A single arginine on a helix of the target touched two strands, a helix and the tail of the starting binder. The target was an Asp23/Gls24 family envelope stress response protein from Nonomuraea, possibly just one domain of it, and the binder was an 88-residue minibinder.

Target sequence: MTLTETIEVPAQRQPPDRRGRTEVTDRAAKKIACQVAGEHDDVHEINDRDGLPWTHSSAARVDRDGIGIRLFVTVVYPVPLRAAASRIREHVSREVTRMTGLPVPSVDVMITSVKGPDS

Starting binder: DFVYLGLVNGGYPFEFIVQDLPPGSPIPLVLIINVKKPGKEPGKVIIEFDKNGNPTIKMDLDKETEKVFKEFMSKKFVKEIIKLLLMP

Structure prediction before any mutation:
């Protein structure tokens, strides 16, 4: 009697085992990540616009492992760039996890420009 | 563990990728420079730094791209950016 467990509680329709059920779409995750990153002192600007193939825009992808993030940023310089990227990465990972309740297994920080003092 | 930096010169994107390996590695630091060309495979320069900081340079560039690369690398701003990429 395989029962009709066909009354199945459709596992998908159950409260998701996504943490918190934050309704976090890829678009929402991107906006959160970009906002959090943009608040960091080392970041002058975040590119979050979709564009033509030669332009880069920040992105996020939500799946069952959590939120994967890729950021294209302008960093305030002069500053050691590897250290800045690490600080941004850690800040975004921590803050997005806190705000969404979802793990953030990866944050890729891509520096596409630097902003320095006027010459 | 790597850092990506993209710069544009003369309409051509230059990508810098710095790979930081464990300190005991014989090549603890690698700088990869891709010179992107629309519709073509990028030109590539790989600079490996040994633990004493001595560079070994490998270039895969055609003549036109090499000229563009050398002009780009001569700029003071670019030298300064590379210095900042290589700092720990």
């Amino acid at each position: 009697m395989t029962l009709t467990e066909t009354i199945e509680v459709p596992a998908q329709r159950q409260p998701p085992d996504r943490r918190g059920r934050t309704e976090v779409t890829d678009r929402a995750a991107k906006k959160i990540a970009c906002q959090v990153a943009g608040e960091h002192d080392d970041v002058h600007e975040i590119n979050d616009r979709d564009g033509l193939p030669w332009t880069h825009s920040s992105a996020a992808r939500v799946d069952r492992d959590g939120i994967g993030i890729r950021l294209f940023v302008t960093v305030v310089y002069p500053v050691p760039l590897r250290a800045a990227a690490s600080r941004i990465r850690e800040h975004v990972s921590r803050e997005v996890t806190r705000m969404t309740g979802l793990p953030v297994p990866s944050v890729d920080v891509m520096i596409t420009s630097v902003k320095g003092p006027d010459s | 563990d790597f850092v990506y930096l993209g710069l544009v010169n003369g309409g051509y994107p230059f990508e810098f990728i710095v790979q930081d390996l464990p300190p005991g590695s014989p090549i603890p630091l690698v700088l990869i420079i891709n010179v992107k060309k629309p519709g073509k495979e990028p030109g590539k320069v790989i600079i490996e730094f040994d633990k004493n900081g001595n560079p070994t340079i490998k270039m895969d560039l055609d003549k036109e791209t090499e000229k563009v690369f050398k002009e780009f690398m001569s700029k003071k701003f670019v030298k300064e950016i590379i210095k900042l990429l290589l700092m720990p």

That arginine, Arg82, packed against the binder's Val3 and Val18, formed a salt bridge with Asp20, and hydrogen-bonded to the backbone of residues 85 to 87. Nearby, the binder's first strand paired with a target strand at Ile111, while its second helix lay against the target's Tyr77, Leu81 and Val114.

All structures and binding effects described here were computed, and none was tested experimentally. Each variant was compared with the parent sequence, meaning the best design up to that point.

## Variant 1: I81L

I81L was predicted to impair binding. In the binder's second helix, Ile81 had packed against the target's Tyr77 and Val114, but with leucine the complex could not be modeled reliably. The two side chains are equal in size and branch at different carbons, so shape may have mattered here. The parent sequence was kept.

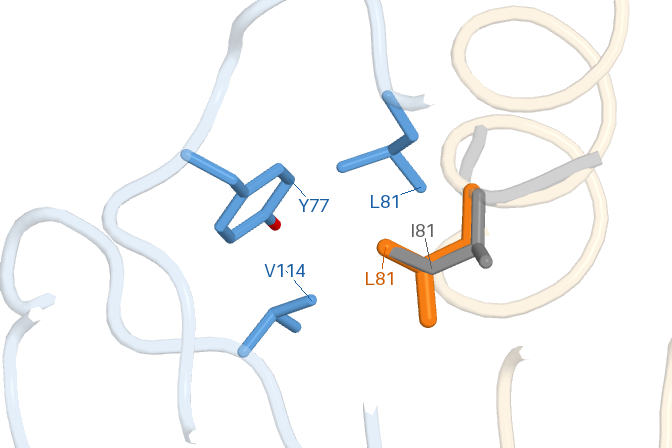
I81L, laid onto the parent's pose, near Tyr77, Leu81 and Val114, with the old side chain gray, the new one orange and target residues blue. The close-ups each come from a single predicted structure, whose polar contacts are dashed; a bond that most other predictions lack is treated as absent in the text.

## Variant 2: F2Y+L5M

F2Y+L5M ranked about level with the parent and was not adopted. On the binder's first strand, Phe2 had only grazed the target's Arg89, and tyrosine added a faint touch on Met110. Met5 packed against the target's Ile111 as Leu5 had, suggesting that a flexible hydrophobic side chain of similar size could do the same job.

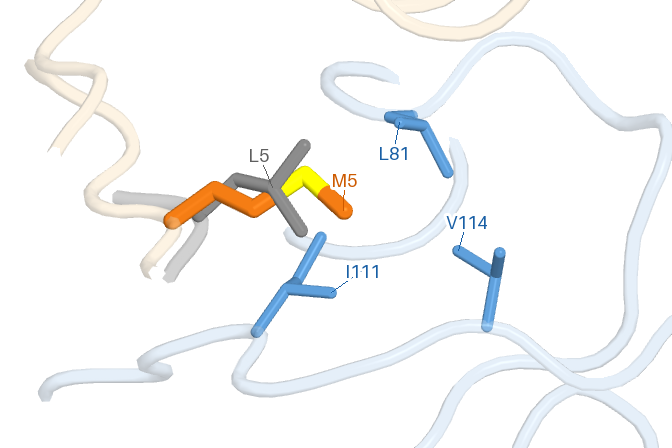
L5M with the target's Leu81, Ile111 and Val114.

## Variant 3: P88Y

P88Y came out behind in the prediction. The binder's last residue, Pro88, had made only glancing contact with the target's Pro80 and Arg82, yet the tyrosine variant had no dependable placement. Such light contacts did not explain the loss, though proline's rigidity may have helped to shape the tail.

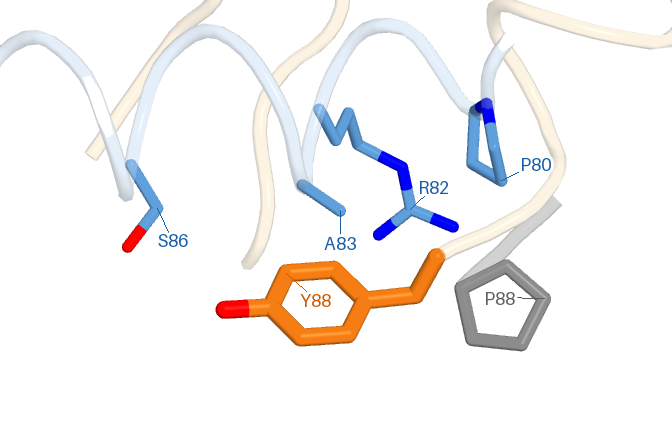
P88Y beside the target's Pro80, Arg82, Ala83 and Ser86.

## Variant 4: V3M+L85E

V3M+L85E ranked worse, and its binding geometry was uncertain. The binder's Val3 had packed against the target's Arg82 and Ile111, while Leu85, in the second helix, had rested on Leu81. Methionine might have crowded the strand, and glutamate would have put a charge against a hydrophobic surface. Either mutation could have been responsible.

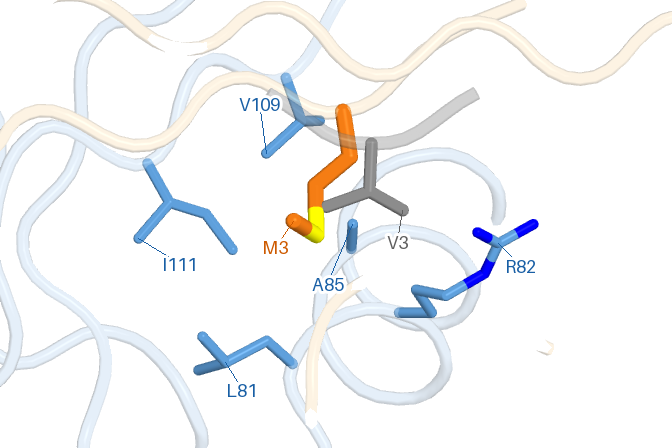
V3M among the target's Leu81, Arg82, Ala85, Val109 and Ile111.

## Variant 5: L85F

L85F was predicted to weaken binding. The binder's Leu85 had combined side-chain packing on the target's Leu81 with a backbone hydrogen bond to Arg82, whereas phenylalanine left the binder's position in doubt. Being hydrophobic was apparently not enough, and the broad ring probably fitted less well than leucine.

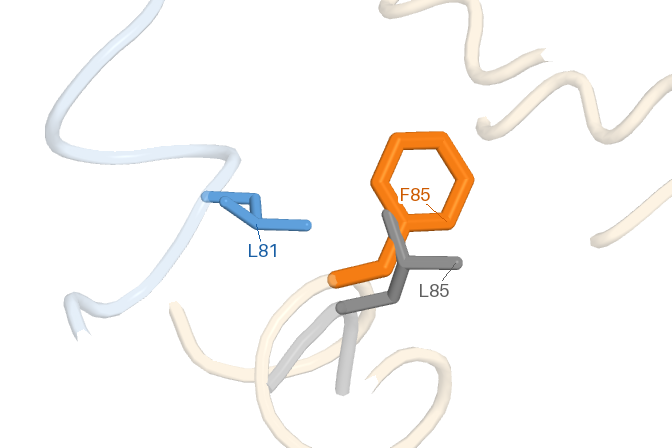
L85F next to the target's Leu81.

## Variant 6: M87N

With M87N, the design fell behind in the prediction. Met87, in the binder's tail, had lain against the target's Pro80 while its backbone bonded to Arg82. The asparagine variant yielded no trustworthy complex. A short polar side chain would cover a proline ring poorly, which may explain the preference for methionine.

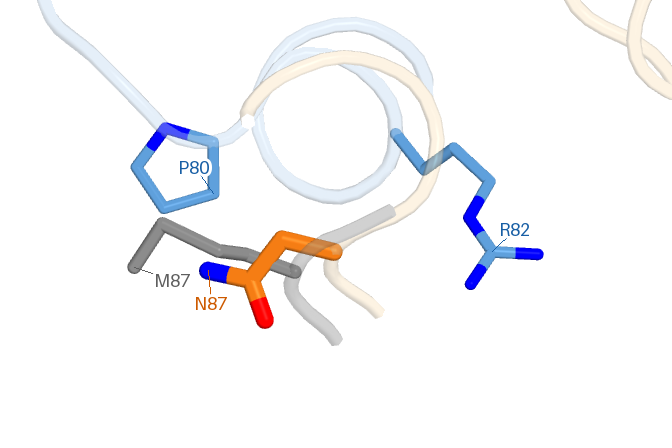
M87N with the target's Pro80 and Arg82.

## Variant 7: G6S

G6S was predicted to improve binding and became the parent sequence. Like the glycine before it, Ser6 in the binder's first strand made a backbone hydrogen bond with the backbone of the target's Ile111. No new contact accounted for the gain. Serine is less flexible than glycine and generally better suited to strands, so it may have steadied the existing pairing.

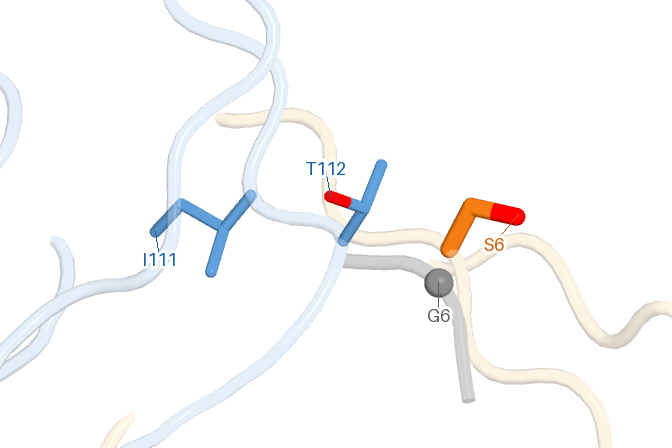
G6S alongside the target's Ile111 and Thr112.

## Variant 8: L5R

L5R ranked far worse. The binder's Leu5 had packed on the target's Ile111, and with arginine no convincing arrangement emerged. Methionine had been tolerated here in variant 2, so the likely problem was a long, charged side chain in a hydrophobic spot, where nothing would make up for the water it had to shed.

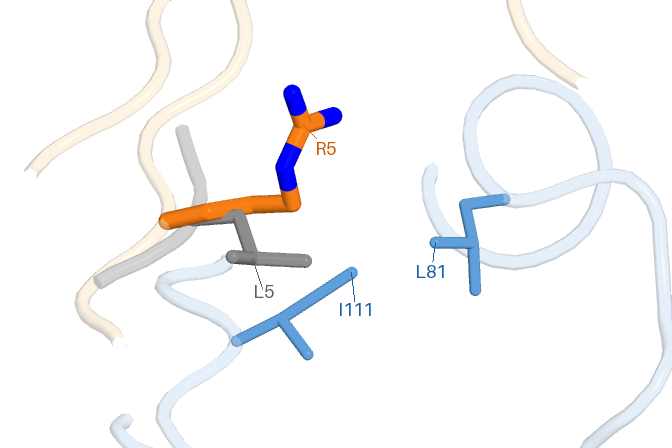
L5R, laid onto the parent's pose, near the target's Leu81 and Ile111.

## Variant 9: P13L

P13L came out far ahead in the prediction and was carried forward with G6S. Pro13, in the binder's second strand, had made no consistent contact, but leucine packed against Trp54 in a target loop. The binder's Pro38 also gained contact with Trp54, while Asp20 lost its packing on the target's Arg82.

A tryptophan ring offers a broad surface for a hydrophobic side chain, and covering it plausibly gave the binder another anchor. Removing proline may also have regularized the strand by restoring a backbone NH group.

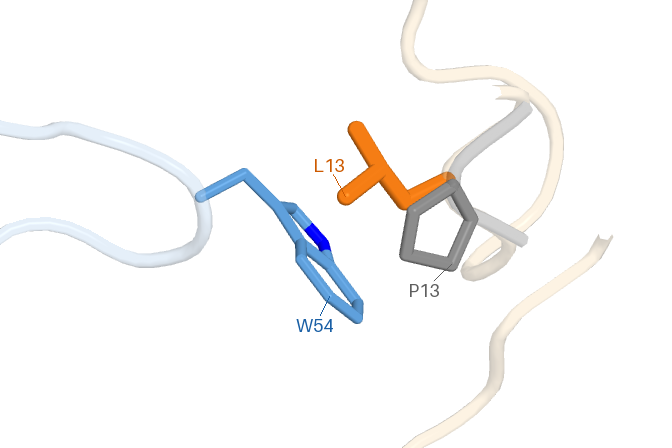
P13L and the target's Trp54.

## Variant 10: V8E+I17F

V8E+I17F ranked better, and both mutations entered the parent sequence. In the binder's first strand, Val8 had packed on the target's Trp54. Glutamate kept that contact and added a salt bridge to the target's Arg49, a natural role for a side chain with a short hydrocarbon stem and a charged tip.

Position 17, in the binder's second strand, had no steady target contact as either isoleucine or phenylalanine. The salt bridge was the visible explanation, but the pair did not separate the two contributions.

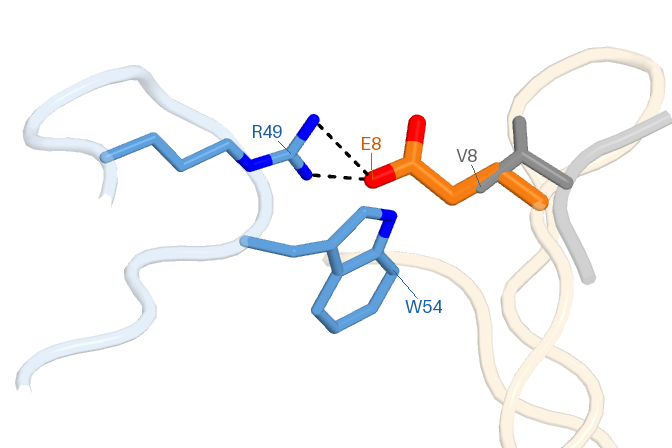
V8E with the target's Arg49 and Trp54.

## Variant 11: E8W

E8W was predicted to impair binding, so Glu8 stayed. The binder's new tryptophan still packed on the target's Trp54 and also reached Leu52, but the salt bridge to Arg49 was gone. This single mutation suggested that pairing with the arginine was worth more here than extra hydrophobic contact.

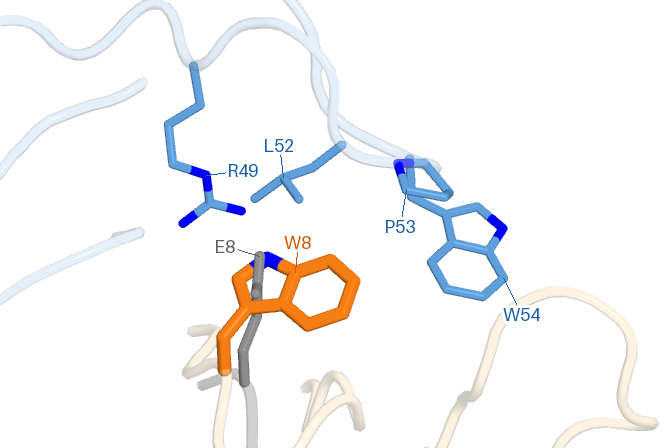
E8W among the target's Arg49, Leu52, Pro53 and Trp54.

## Variant 12: D20R+I46W

D20R+I46W came out far behind in the prediction, with no reliable docked structure. In the parent, the binder's loop residue Asp20 now formed its salt bridge with the target's Arg89, so arginine would have turned attraction into repulsion. Ile46, in the binder's fourth strand, had made no lasting target contact, but a bulky tryptophan could have disturbed the fold. The two effects could not be told apart.

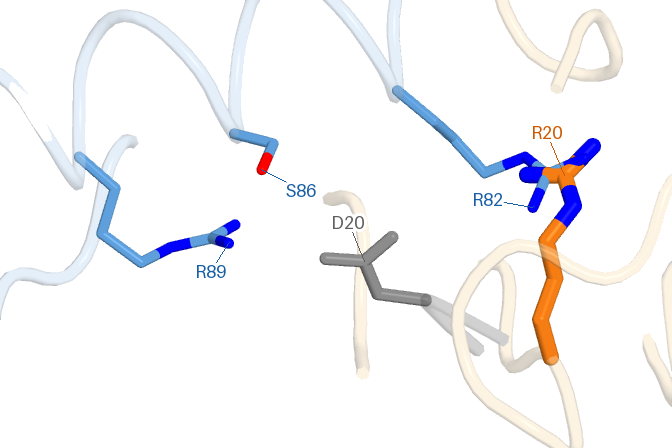
D20R, laid onto the parent's pose, near the target's Arg82, Ser86 and Arg89.

## Variant 13: F2W+K44Y

F2W+K44Y left predicted binding essentially unchanged, and the parent was retained. The binder's Trp2 brushed the target's Arg89 as lightly as phenylalanine had. Position 44, in the fourth strand, made no regular contact before or after. Larger aromatic rings seemed to offer little where the target was barely within reach.

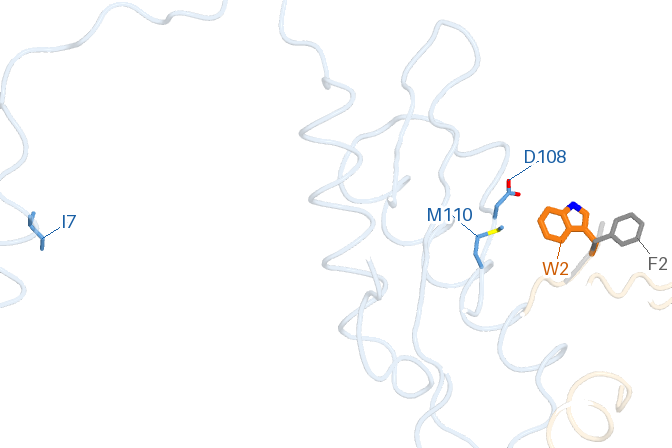
F2W near the target's Ile7, Asp108 and Met110.

## Variant 14: Y4R

Y4R was predicted to impair binding severely. The binder's Tyr4 had packed against the target's Met110 while pairing, backbone to backbone, with Ile111. With arginine, the complex was poorly defined. Arginine could in principle make the same backbone bond, so the likelier cause was the exchange of an aromatic ring for a flexible, charged side chain beside the methionine.

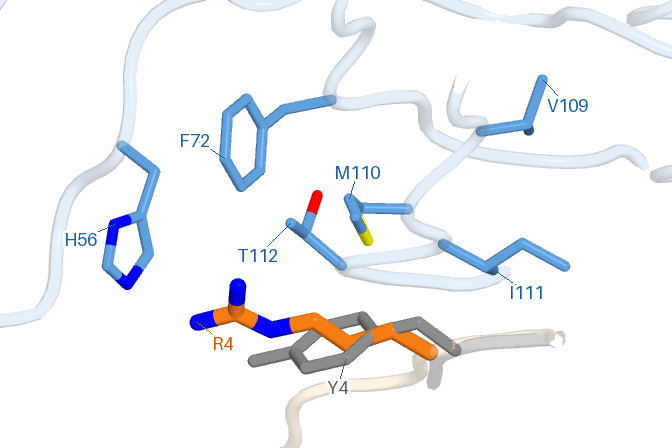
Y4R with the target's His56, Phe72, Val109, Met110, Ile111 and Thr112.

## Variant 15: L5W

L5W ranked far below the parent. The binder's Leu5 had packed on the target's Ile111, and the tryptophan variant found no credible binding mode. Together with the methionine and arginine variants, this suggested a space that suited a medium-sized hydrophobic side chain and accepted neither charge nor great bulk.

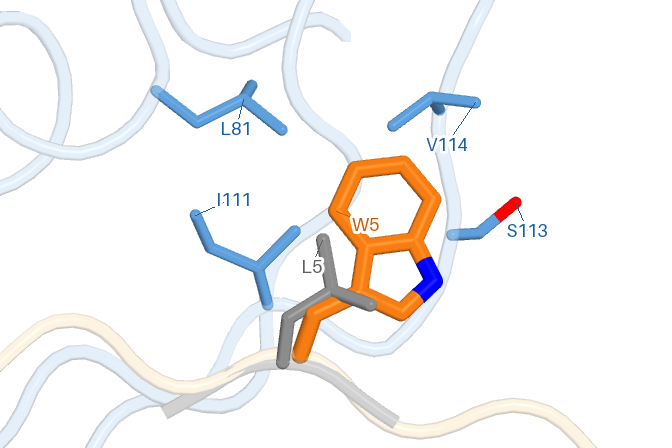
L5W, laid onto the parent's pose, near the target's Leu81, Ile111, Ser113 and Val114.

## Variant 16: F17L+L85I

F17L+L85I finished far behind in the prediction. The binder's Ile85 kept the backbone hydrogen bond to the target's Arg82 but lost leucine's packing on Leu81. Elsewhere, the binder's Pro38 lost contact with the target's Pro53, and Glu80 gained contact with Tyr77.

Isoleucine branches close to the backbone and may have fitted this helical site poorly. Position 17 still had no steady target contact, although an effect of F17L on the binder's own packing could not be excluded.

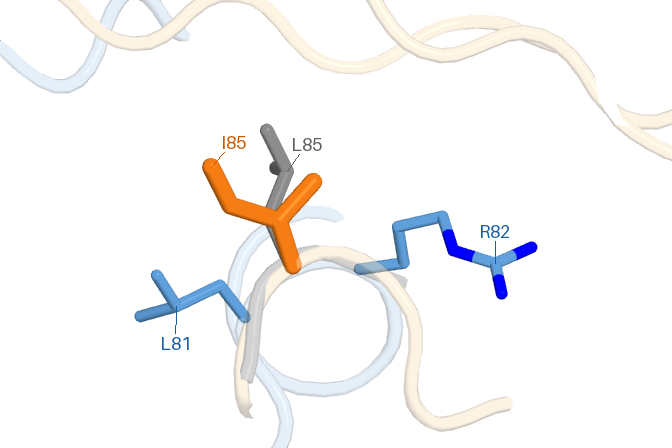
L85I beside the target's Leu81 and Arg82.

## Variant 17: Y4R+L13V

Y4R+L13V ranked far worse and could not be placed on the target with confidence. It replaced both the binder's Tyr4, which had packed on the target's Met110, and Leu13, which had packed on Trp54. Valine might have been too short to reach the tryptophan, but Y4R alone had already caused a large predicted loss, so this variant said little about L13V.

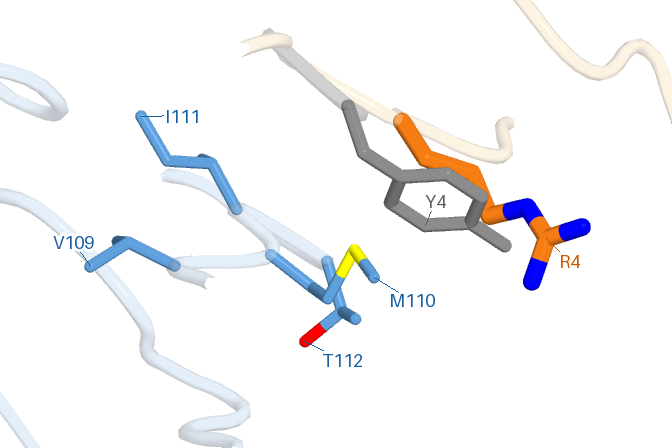
Y4R with the target's Val109, Met110, Ile111 and Thr112.

## What the predictions favored

The best design was variant 10, which carried G6S+V8E+P13L+I17F. It ranked far better than the starting binder, and its interface was modeled with confidence.

Final binder: DFVYLSLENGGYLFEFFVQDLPPGSPIPLVLIINVKKPGKEPGKVIIEFDKNGNPTIKMDLDKETEKVFKEFMSKKFVKEIIKLLLMP

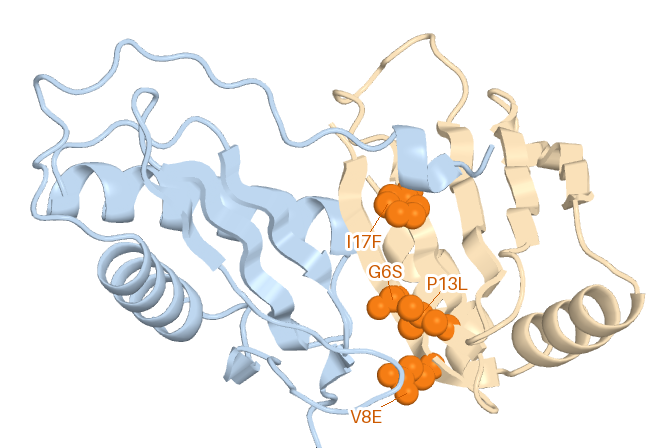
The final complex, with the target pale blue, the binder pale orange and the side chains that differ from the start as orange spheres.

The predictions favored a binder strand paired with the target's Ile111, with aromatic Tyr4 against Met110, a medium-sized hydrophobic residue at position 5, and serine over glycine at position 6. Around the target's Trp54, they favored hydrophobic cover from Leu13, supported by Lys36 and Pro38, and a glutamate at position 8 that could also reach Arg49. The binder's acidic Asp20 complemented the target's Arg89, while Val3 and Val18 packed on Arg82.

The target's patch from Tyr77 to Leu81, together with Val114, was met by the binder's hydrophobic Phe77, Ile81, Leu84, Leu85 and Met87, with the backbone of residues 85 to 87 bonded to Arg82. Every variant that altered this helix or the tail ranked worse, even with conservative replacements. Overall, the predictions argued against charged or polar side chains on the hydrophobic contacts, large rings at positions 5 and 85, and giving up the binder's acidic partners for the target's arginines.